# Mutating a minibinder against an Elusimicrobiota sorting-domain protein

The target is a secretion system C-terminal sorting domain-containing protein from unclassified Elusimicrobiota: MSRPSVVRAASVSAVPAAADPGFSLGEVYCFPNPAKRTNPTFHIETGLADKVELRLYNTAGDIVHEKILAGQPQLIDDGQGPQYAYEYPWNVGNVGSGVYIFSMTARRGDKTLKKTGRCAVIK

The starting design is a helical minibinder of 94 residues: HLDARQRREFERARGQFLRYADELVETGREPSADDARELAALFRIVLDNAVGVPRADARRALQGMKNIAEALGVDEMPAFADLMRRVDDLLRRL

Backbone model:
């Protein structure tokens, strides 16, 4: 699922974090999309994961970037109420303009959450 | 000598595979069993014709298609049964 109109003046909530955010798939997207002469940020709602693996591919399937996120997610209110999310700004300095496929895999214990999508970069 | 007919089939099927995958990602929906069958059939055509293509080109193409199949999760679906092992075998030999 994508948000055509992303409200990204969001702030990290001052509300104390819950003891356990759970582990379930929420929204996963990058913003801005397209990223016009700027770095996109990935917003990943999984609750608390042991690890979140983000992989980026060009349309031929070549891997152009990998990142592993870990630790506590942030409590972020993007206009939809507070939600736990991992956020990661992707530095696009080394890639050209194009459409990129992202793959997010999050693991907690023996459970896995996956999501794919597109992130467009305009240099 | 490399085989021009095999090269044409290889490139056609690879192109169709990548276009199909891109459309699935664009829609954001989970691949269906029909989607997996279509992708697997195209991947098999690429495999069947890889001998007609330079080794470096075959390696890059197969690795890229494998990466996409894994990103979509179709590699774990029944239509891809044994396909990933055959892809890995060929990649090891290239």
């Amino acid at each position: 699922m994508s948000r055509p109109s992303v409200v990204r003046a969001a702030s990290v909530s001052a509300v104390p974090a819950a003891a356990d955010p759970g582990f379930s798939l929420g929204e996963v997207y990058c913003f801005p999309n397209p990223a016009k002469r700027t770095n996109p940020t990935f917003h990943i709602e999984t609750g608390l994961a042991d690890k979140v693996e983000l992989r980026l591919y060009n349309t031929a399937g070549d891997i152009v970037h990998e990142k592993i996120l870990a630790g506590q997610p942030q409590l972020i209110d993007d206009g939809q109420g507070p939600q736990y999310a991992y956020e990661y700004p992707w530095n696009v300095g080394n890639v050209g303009s194009g459409v990129y496929i992202f793959s997010m895999t999050a693991r907690r214990g023996d459970k896995t959450l996956k999501k794919t999508g597109r992130c467009a970069v305009i240099k | 000598h490399l085989d021009a007919r095999q090269r044409r089939e290889f490139e056609r099927a690879r192109g169709q595979f990548l276009r199909y995958a891109d459309e699935l990602v664009e829609t954001g929906r989970e691949p269906s069993a029909d989607d997996a069958r279509e992708l697997a059939a195209l991947f098999r055509i690429v495999l069947d014709n890889a001998v007609g293509v330079p080794r470096a080109d075959a390696r890059r193409a197969l690795q890229g298609m494998k990466n996409i199949a894994e990103a979509l999760g179709v590699d774990e679906m029944p239509a891809f049964a044994d396909l990933m092992r055959r892809v890995d075998d060929l990649l090891r030999r290239l």

The site on the target combines strand residues (Tyr57, Ile101, Ser103 and Lys114 through Arg118) with a loop running from Asn58 to Ile63. The binder meets it with helices 1 and 3. All structures and outcomes here are computed, and none has been confirmed by experiment.

Every mutation is in the binder. Each variant is built on, and compared with, the best design so far, called the incumbent.

## Positions away from the target

The first variant changes valine 51 to alanine in helix 2, where the valine has no lasting contact with the target. It is predicted to behave as a binder equivalent to the starting design, which remains the incumbent. Ala51 makes no steady contact either, so the lost methyl groups probably matter little to the interface.

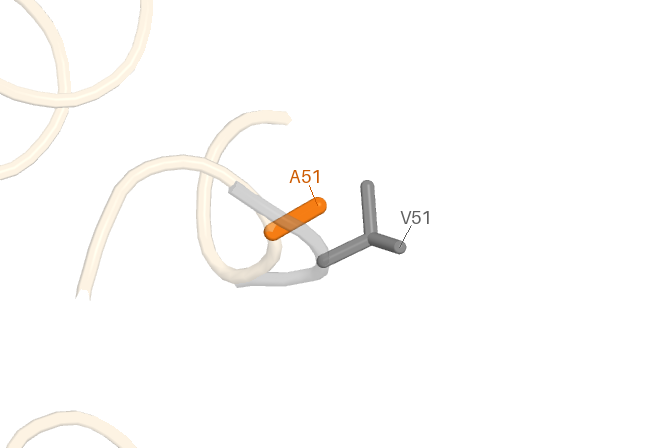
Valine 51 to alanine, with the old side chain gray and the new one orange; target residues, blue in these close-ups, are too distant to be drawn. Only one of the repeated predictions is pictured each time, with dashes for its possible hydrogen bonds; a bond that most other predictions lack is treated as absent in the text.

The next combines alanine 4 to glutamate, glutamate 30 to threonine and arginine 86 to alanine, none at a residue in steady touch with the target. Following these mutations, the complex is predicted to be more stable, and all three are carried forward. The new residues also stay off the target, so contacts do not explain the gain, and no one mutation can be credited.

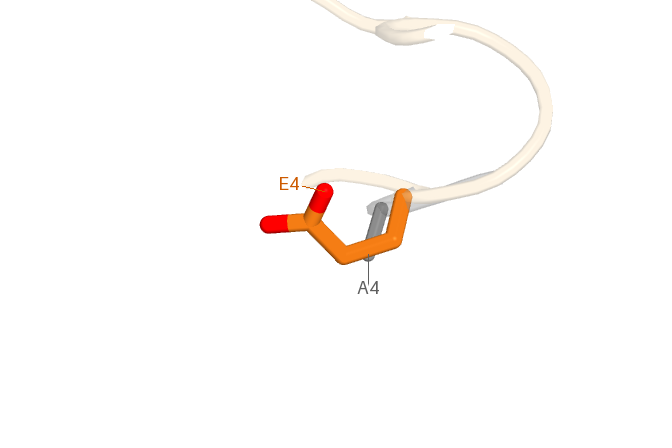
Alanine 4 to glutamate, with no target residue near enough to draw.

## Helix 3 against the target loop

Asparagine 67 to threonine alters a residue that rests on target Tyr57 and Ile63 and hydrogen-bonds to the backbone of Gly61. Carrying it, the binder is predicted to bind far worse than the incumbent. No reliable docked arrangement emerges. Threonine is shorter and branches near the backbone, so it probably cannot reproduce the amide's hydrogen bond or its fit.

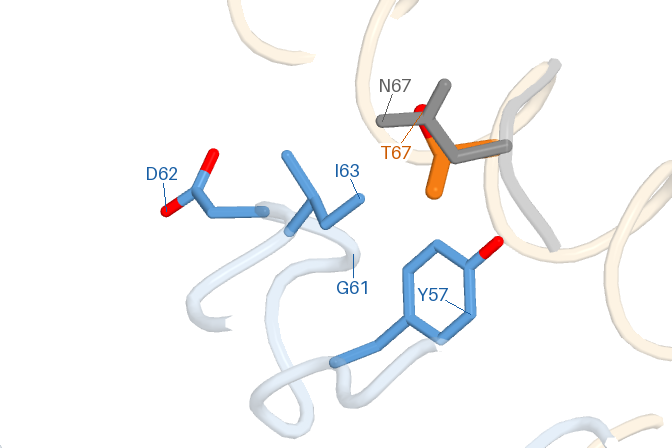
Asparagine 67 to threonine, with target Tyr57, Gly61, Asp62 and Ile63.

Glycine 64 to alanine, isoleucine 68 to valine and glutamate 70 to lysine come together. Gly64 grazes target Ala60 and Gly61, Ile68 lies against Gly61, and the backbone of Glu70 hydrogen-bonds to target Lys114. Upon these mutations, the modelled complex forms far less readily, and the binder's placement becomes uncertain. Crowding at 64, reduced packing at 68 and a positive charge near Lys114 are all plausible causes, but cannot be separated.

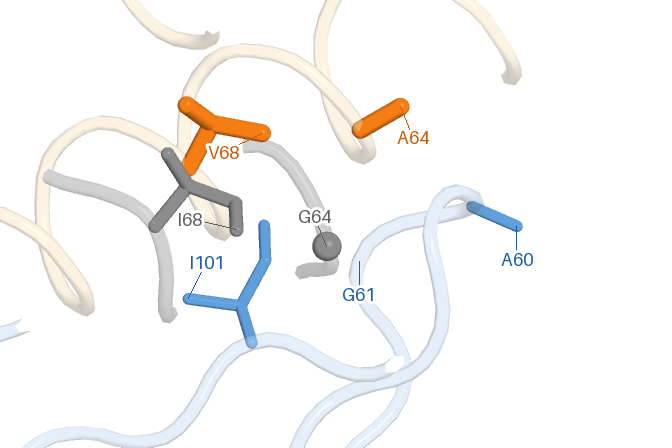
Glycine 64 to alanine and isoleucine 68 to valine, with target Ala60, Gly61 and Ile101.

Isoleucine 68 to leucine rearranges the side chain lying against target Gly61 without changing its size. The predicted effect on binding is an improvement, and this variant becomes the incumbent. Leu68 keeps the Gly61 contact and also reaches target Tyr57. Moving the branch one carbon outward probably brings nonpolar surface up to the aromatic ring, and leucine also suits a helix well.

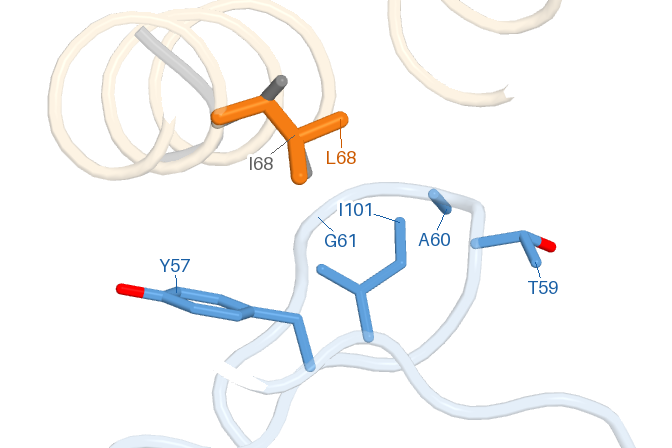
Isoleucine 68 to leucine, with target Tyr57, Thr59, Ala60, Gly61 and Ile101.

## The strand surface and its border with the loop

The next variant joins glutamate 26 to glutamine, alanine 71 to phenylalanine and leucine 72 to phenylalanine. Glu26 lies against target Arg118 in a salt bridge, Ala71 sits on target Tyr57, and Leu72 just brushes Thr116. The combination greatly weakens predicted binding.

Phe71 spreads over target Tyr57, Ile101, Phe102 and Thr116, but Phe72 has no steady contact and Gln26 only skims Val99 and Arg118. Arg118 loses its salt bridges to both Glu26 and the binder's Asp22, while binder Val25 moves from target Thr116 and Gly117 to Arg118. The broader contact at 71 apparently fails to offset the disturbance along helix 1.

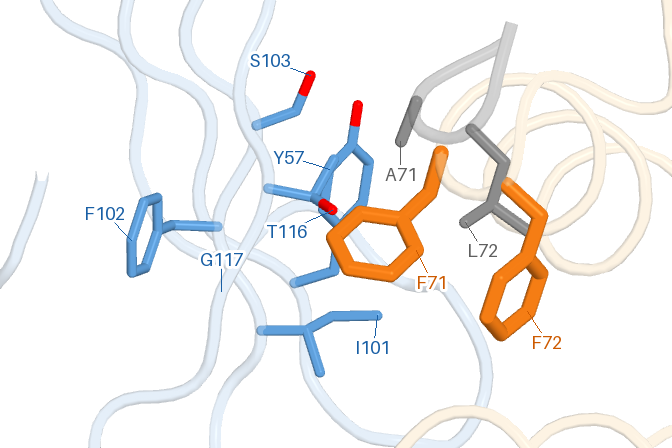
Alanine 71 and leucine 72 to phenylalanine, with target Tyr57, Ile101, Phe102, Ser103, Thr116 and Gly117.

Leucine 68 to arginine replaces the side chain nestled against target Tyr57 and Gly61. This variant is predicted to behave as a severely compromised binder, with no dependable binding geometry. A long, charged side chain probably fits poorly in this nonpolar spot and is costly to shield from water.

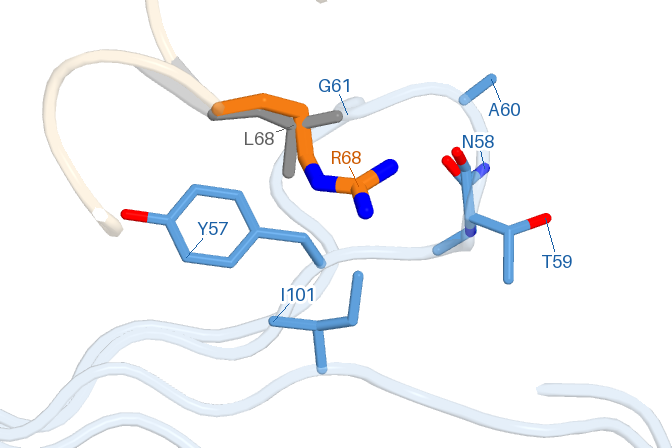
Leucine 68 to arginine, laid onto the incumbent's pose, with target Tyr57, Asn58 through Gly61 and Ile101.

Valine 25 to glutamate is tried with glutamate 26 to isoleucine and glutamate 70 to aspartate. Val25 covers target Ile101, Thr116 and Gly117, Glu26 pairs with Arg118, and Glu70 holds Lys114 through its own backbone. Following these mutations, the predicted complex is much less stable and has no well-defined arrangement. Swapping the nonpolar and charged characters of 25 and 26 plausibly mismatches both with the target, though Asp70 may contribute.

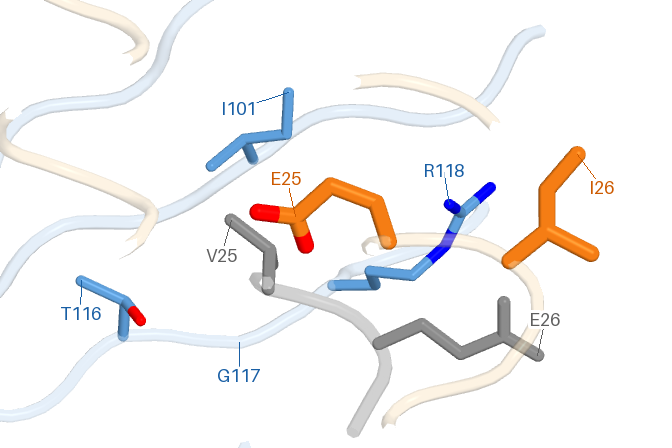
Valine 25 to glutamate and glutamate 26 to isoleucine, with target Ile101, Thr116, Gly117 and Arg118.

Leucine 72 to glutamate changes a residue that only brushes target Thr116. Carrying it, the binder is expected to bind far worse than the incumbent. Glu72 brushes the same threonine, so the contacts leave the loss unexplained. The leucine may support the binder's own packing, or a charge may be unwelcome at this edge of the interface.

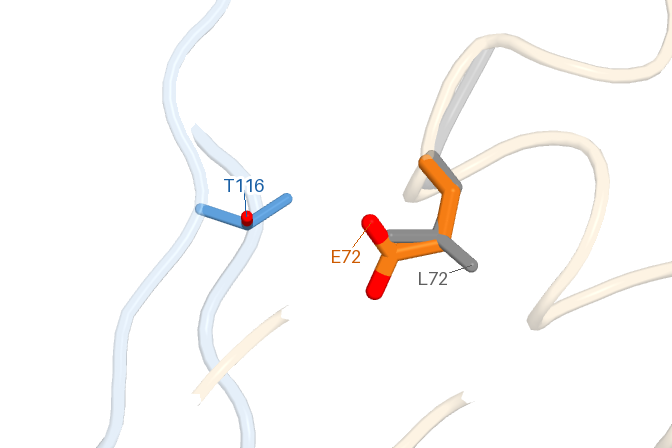
Leucine 72 to glutamate, with target Thr116.

Glutamate 26 to glutamine returns, now with alanine 71 to leucine and leucine 72 to alanine. The original residues meet target Arg118, Tyr57 and, faintly, Thr116, respectively. Upon these mutations, the complex is predicted to form less readily. Gln26 lies against Arg118 without a salt bridge, Leu71 stays on Tyr57, and Ala72 has no steady contact. Binder Val25 also leaves target Thr116 and Gly117. The missing charge at 26 or the missing bulk at 72 could be responsible.

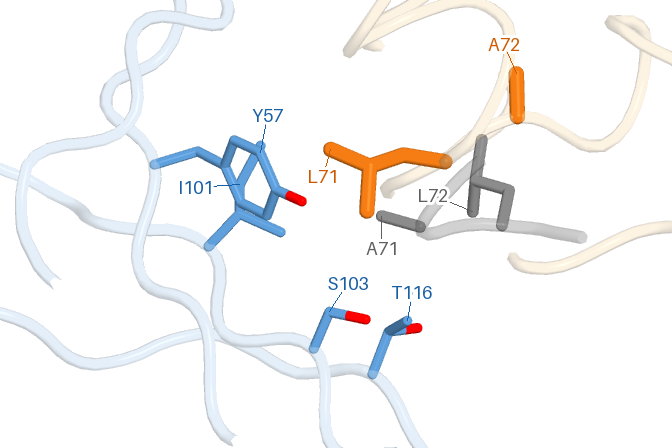
Alanine 71 to leucine and leucine 72 to alanine, with target Tyr57, Ile101, Ser103 and Thr116.

## The margins of the site

Leucine 18 to methionine, aspartate 22 to asparagine and glycine 73 to alanine form the next variant. Leu18 rests on target Ala60, Asp22 forms a salt bridge with Arg118, and Gly73, in a binder loop, grazes Lys114. The predicted effect is a large impairment.

Met18 keeps Ala60, Asn22 skims target Thr59 and Ile101, and Ala73 presses on Lys114, which gains a salt bridge to binder Glu76. However, Arg118 loses its bridges to both 22 and 26, and the new ion pair apparently does not compensate.

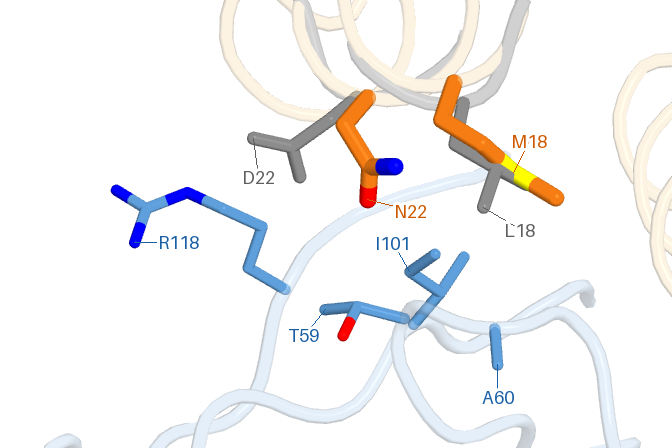
Leucine 18 to methionine and aspartate 22 to asparagine, with target Thr59, Ala60, Ile101 and Arg118.

Glycine 28 to tryptophan accompanies arginine 60 to histidine and alanine 71 to leucine. Gly28 is in slight contact with target Lys115, Arg60 forms a salt bridge with target Asp62, and Ala71 sits on Tyr57. Together they have essentially no effect on predicted binding, and the incumbent stays.

The binder shifts position. Trp28 lies across target Thr116, Gly117 and Arg118, His60 hydrogen-bonds to Asp62, and Leu71 touches Tyr57 and Ile101. Meanwhile, binder Asp22 loses its salt bridge and Val25 moves onto Arg118. Gains and losses seem to cancel.

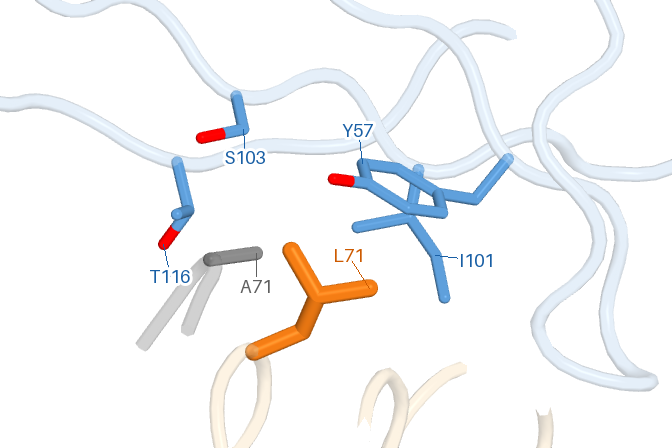
Alanine 71 to leucine, with target Tyr57, Ile101, Ser103 and Thr116.

## The target loop and Arg118

Glycine 64 to glutamine adds a side chain where helix 3 grazes target Ala60 and Gly61. The variant behaves in the model as a badly compromised binder. Gln64 packs against both residues and hydrogen-bonds to target Asp62, yet binder Leu18, Val25 and Glu26 lose their packing on Ala60, Thr116 and Arg118, respectively. Glycine probably permits a close approach that a side chain obstructs, consistent with the earlier variant containing Ala64.

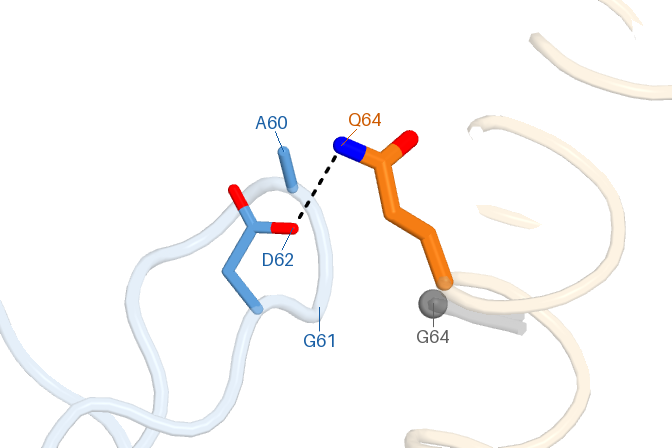
Glycine 64 to glutamine, with target Ala60, Gly61 and Asp62.

Glutamate 26 to tryptophan, arginine 60 to tyrosine and alanine 71 to asparagine replace the binder's partners for target Arg118, Asp62 and Tyr57. Following these mutations, the complex is expected to be far less stable, and no trustworthy placement is found. Removing charge pairs on both helices while setting a polar amide against the tyrosine may be too much at once.

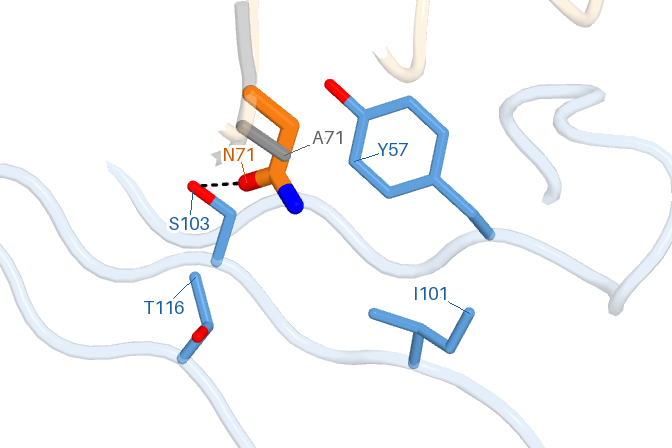
Alanine 71 to asparagine, with target Tyr57, Ile101, Ser103 and Thr116.

Leucine 18 to isoleucine, glutamate 26 to tyrosine and arginine 60 to lysine alter the residues facing target Ala60, Arg118 and Asp62. Carrying them, the binder is predicted to bind much worse than the incumbent. Ile18 still touches Ala60 and Lys60 still pairs with Asp62, whereas Tyr26 lies against Arg118 with no salt bridge. That lost charge is the most visible suspect, although it is not isolated.

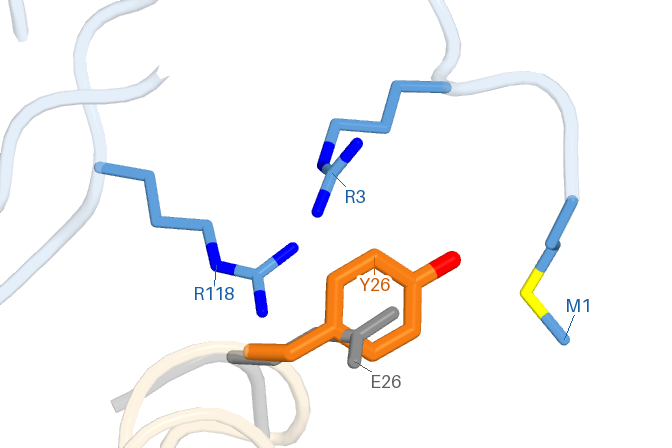
Glutamate 26 to tyrosine, with target Met1, Arg3 and Arg118.

Aspartate 22 to asparagine, now alone, neutralizes one of the binder's partners for target Arg118. Upon this mutation, the modelled complex forms about as readily, and the incumbent is retained. Asn22 turns to target Thr59, packing against it and hydrogen-bonding to its backbone. The Asp22 salt bridge thus looks dispensable, perhaps because this new bond compensates while Glu26 still pairs with the arginine.

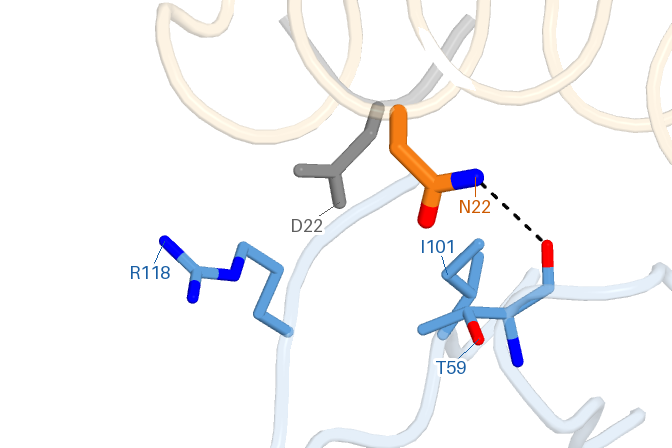
Aspartate 22 to asparagine, with target Thr59, Ile101 and Arg118.

Leucine 68 to glutamate places an acid where the leucine meets target Tyr57 and Gly61. The prediction is a severe impairment, with no settled position for the binder. Since arginine fares similarly and leucine improves on isoleucine, this spot appears to need well-shaped nonpolar packing and to reject either charge.

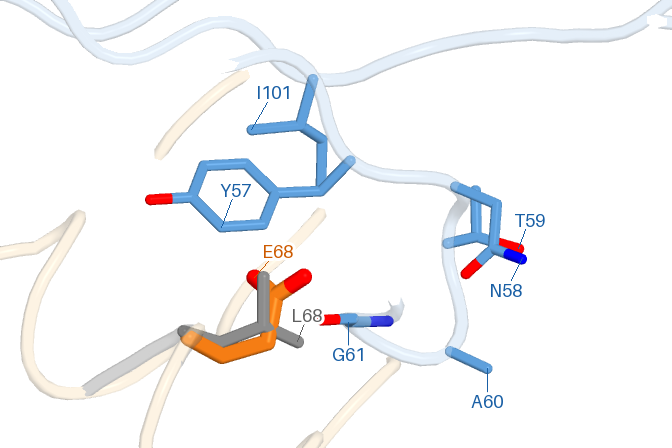
Leucine 68 to glutamate, laid onto the incumbent's pose, with target Tyr57, Asn58 through Gly61 and Ile101.

Leucine 18 to methionine, also alone, changes the side chain resting on target Ala60. It weakens predicted binding. Met18 keeps that contact, and binder Val25 and Ala71 even gain backbone hydrogen bonds to target Thr116 and Ser103, so the contacts offer no explanation. Flexible methionine may simply fit less snugly. Neither this mutation nor Asn22 alone matches the large loss seen when they are combined with Ala73, which points to the alanine or to the combination.

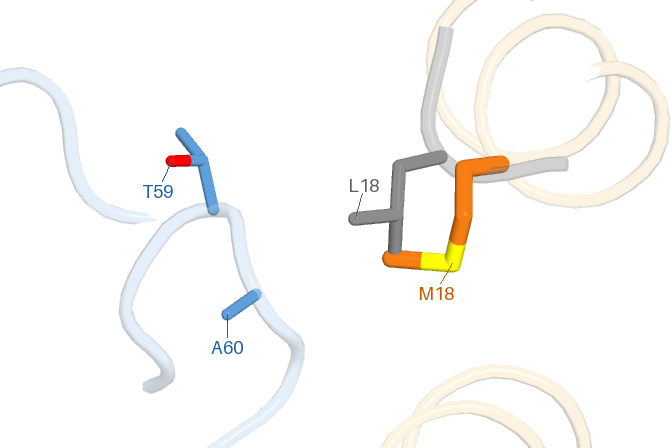
Leucine 18 to methionine, with target Thr59 and Ala60.

## What this target wants from a binder

The best design carries alanine 4 to glutamate, glutamate 30 to threonine, arginine 86 to alanine and isoleucine 68 to leucine. It is predicted to bind far better than the starting design, with a confidently modelled interface.

Its sequence is: HLDERQRREFERARGQFLRYADELVETGRTPSADDARELAALFRIVLDNAVGVPRADARRALQGMKNLAEALGVDEMPAFADLMRAVDDLLRRL

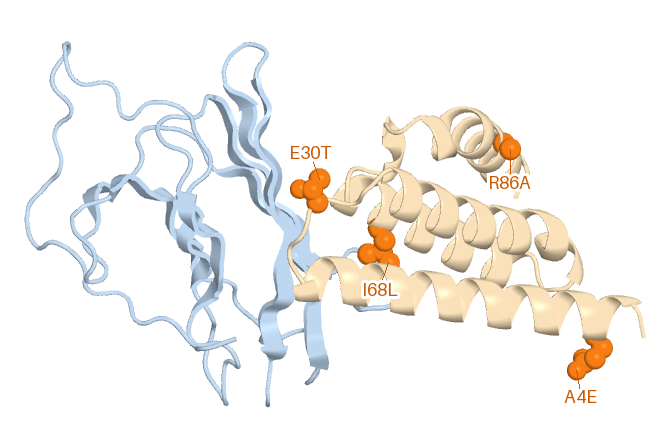
The final complex, with the target pale blue, the binder pale orange and side chains that differ from the start as orange spheres.

On helix 3, the predictions favor leucine at 68 against target Tyr57 and Gly61, asparagine at 67 to bond with the Gly61 backbone, and glycine at 64 where the target loop comes close. Alanine suffices at 71, and leucine is best kept at 72 despite its slight contact. Arg60 pairs with target Asp62 and the Glu70 backbone bonds to target Lys114, though neither position is tested alone.

On helix 1, they favor leucine at 18 against target Ala60, nonpolar valine at 25 over Ile101, Thr116 and Gly117, and glutamate at 26 opposite Arg118. The evidence for 25 and 26 comes only from combined mutations. Position 22 accepts aspartate or asparagine.

The predictions disfavor charge at 68, glutamate at 72, threonine at 67, methionine at 18 and bulk at 64. They also caution against adding contacts at one position when these cost the binder its fit elsewhere.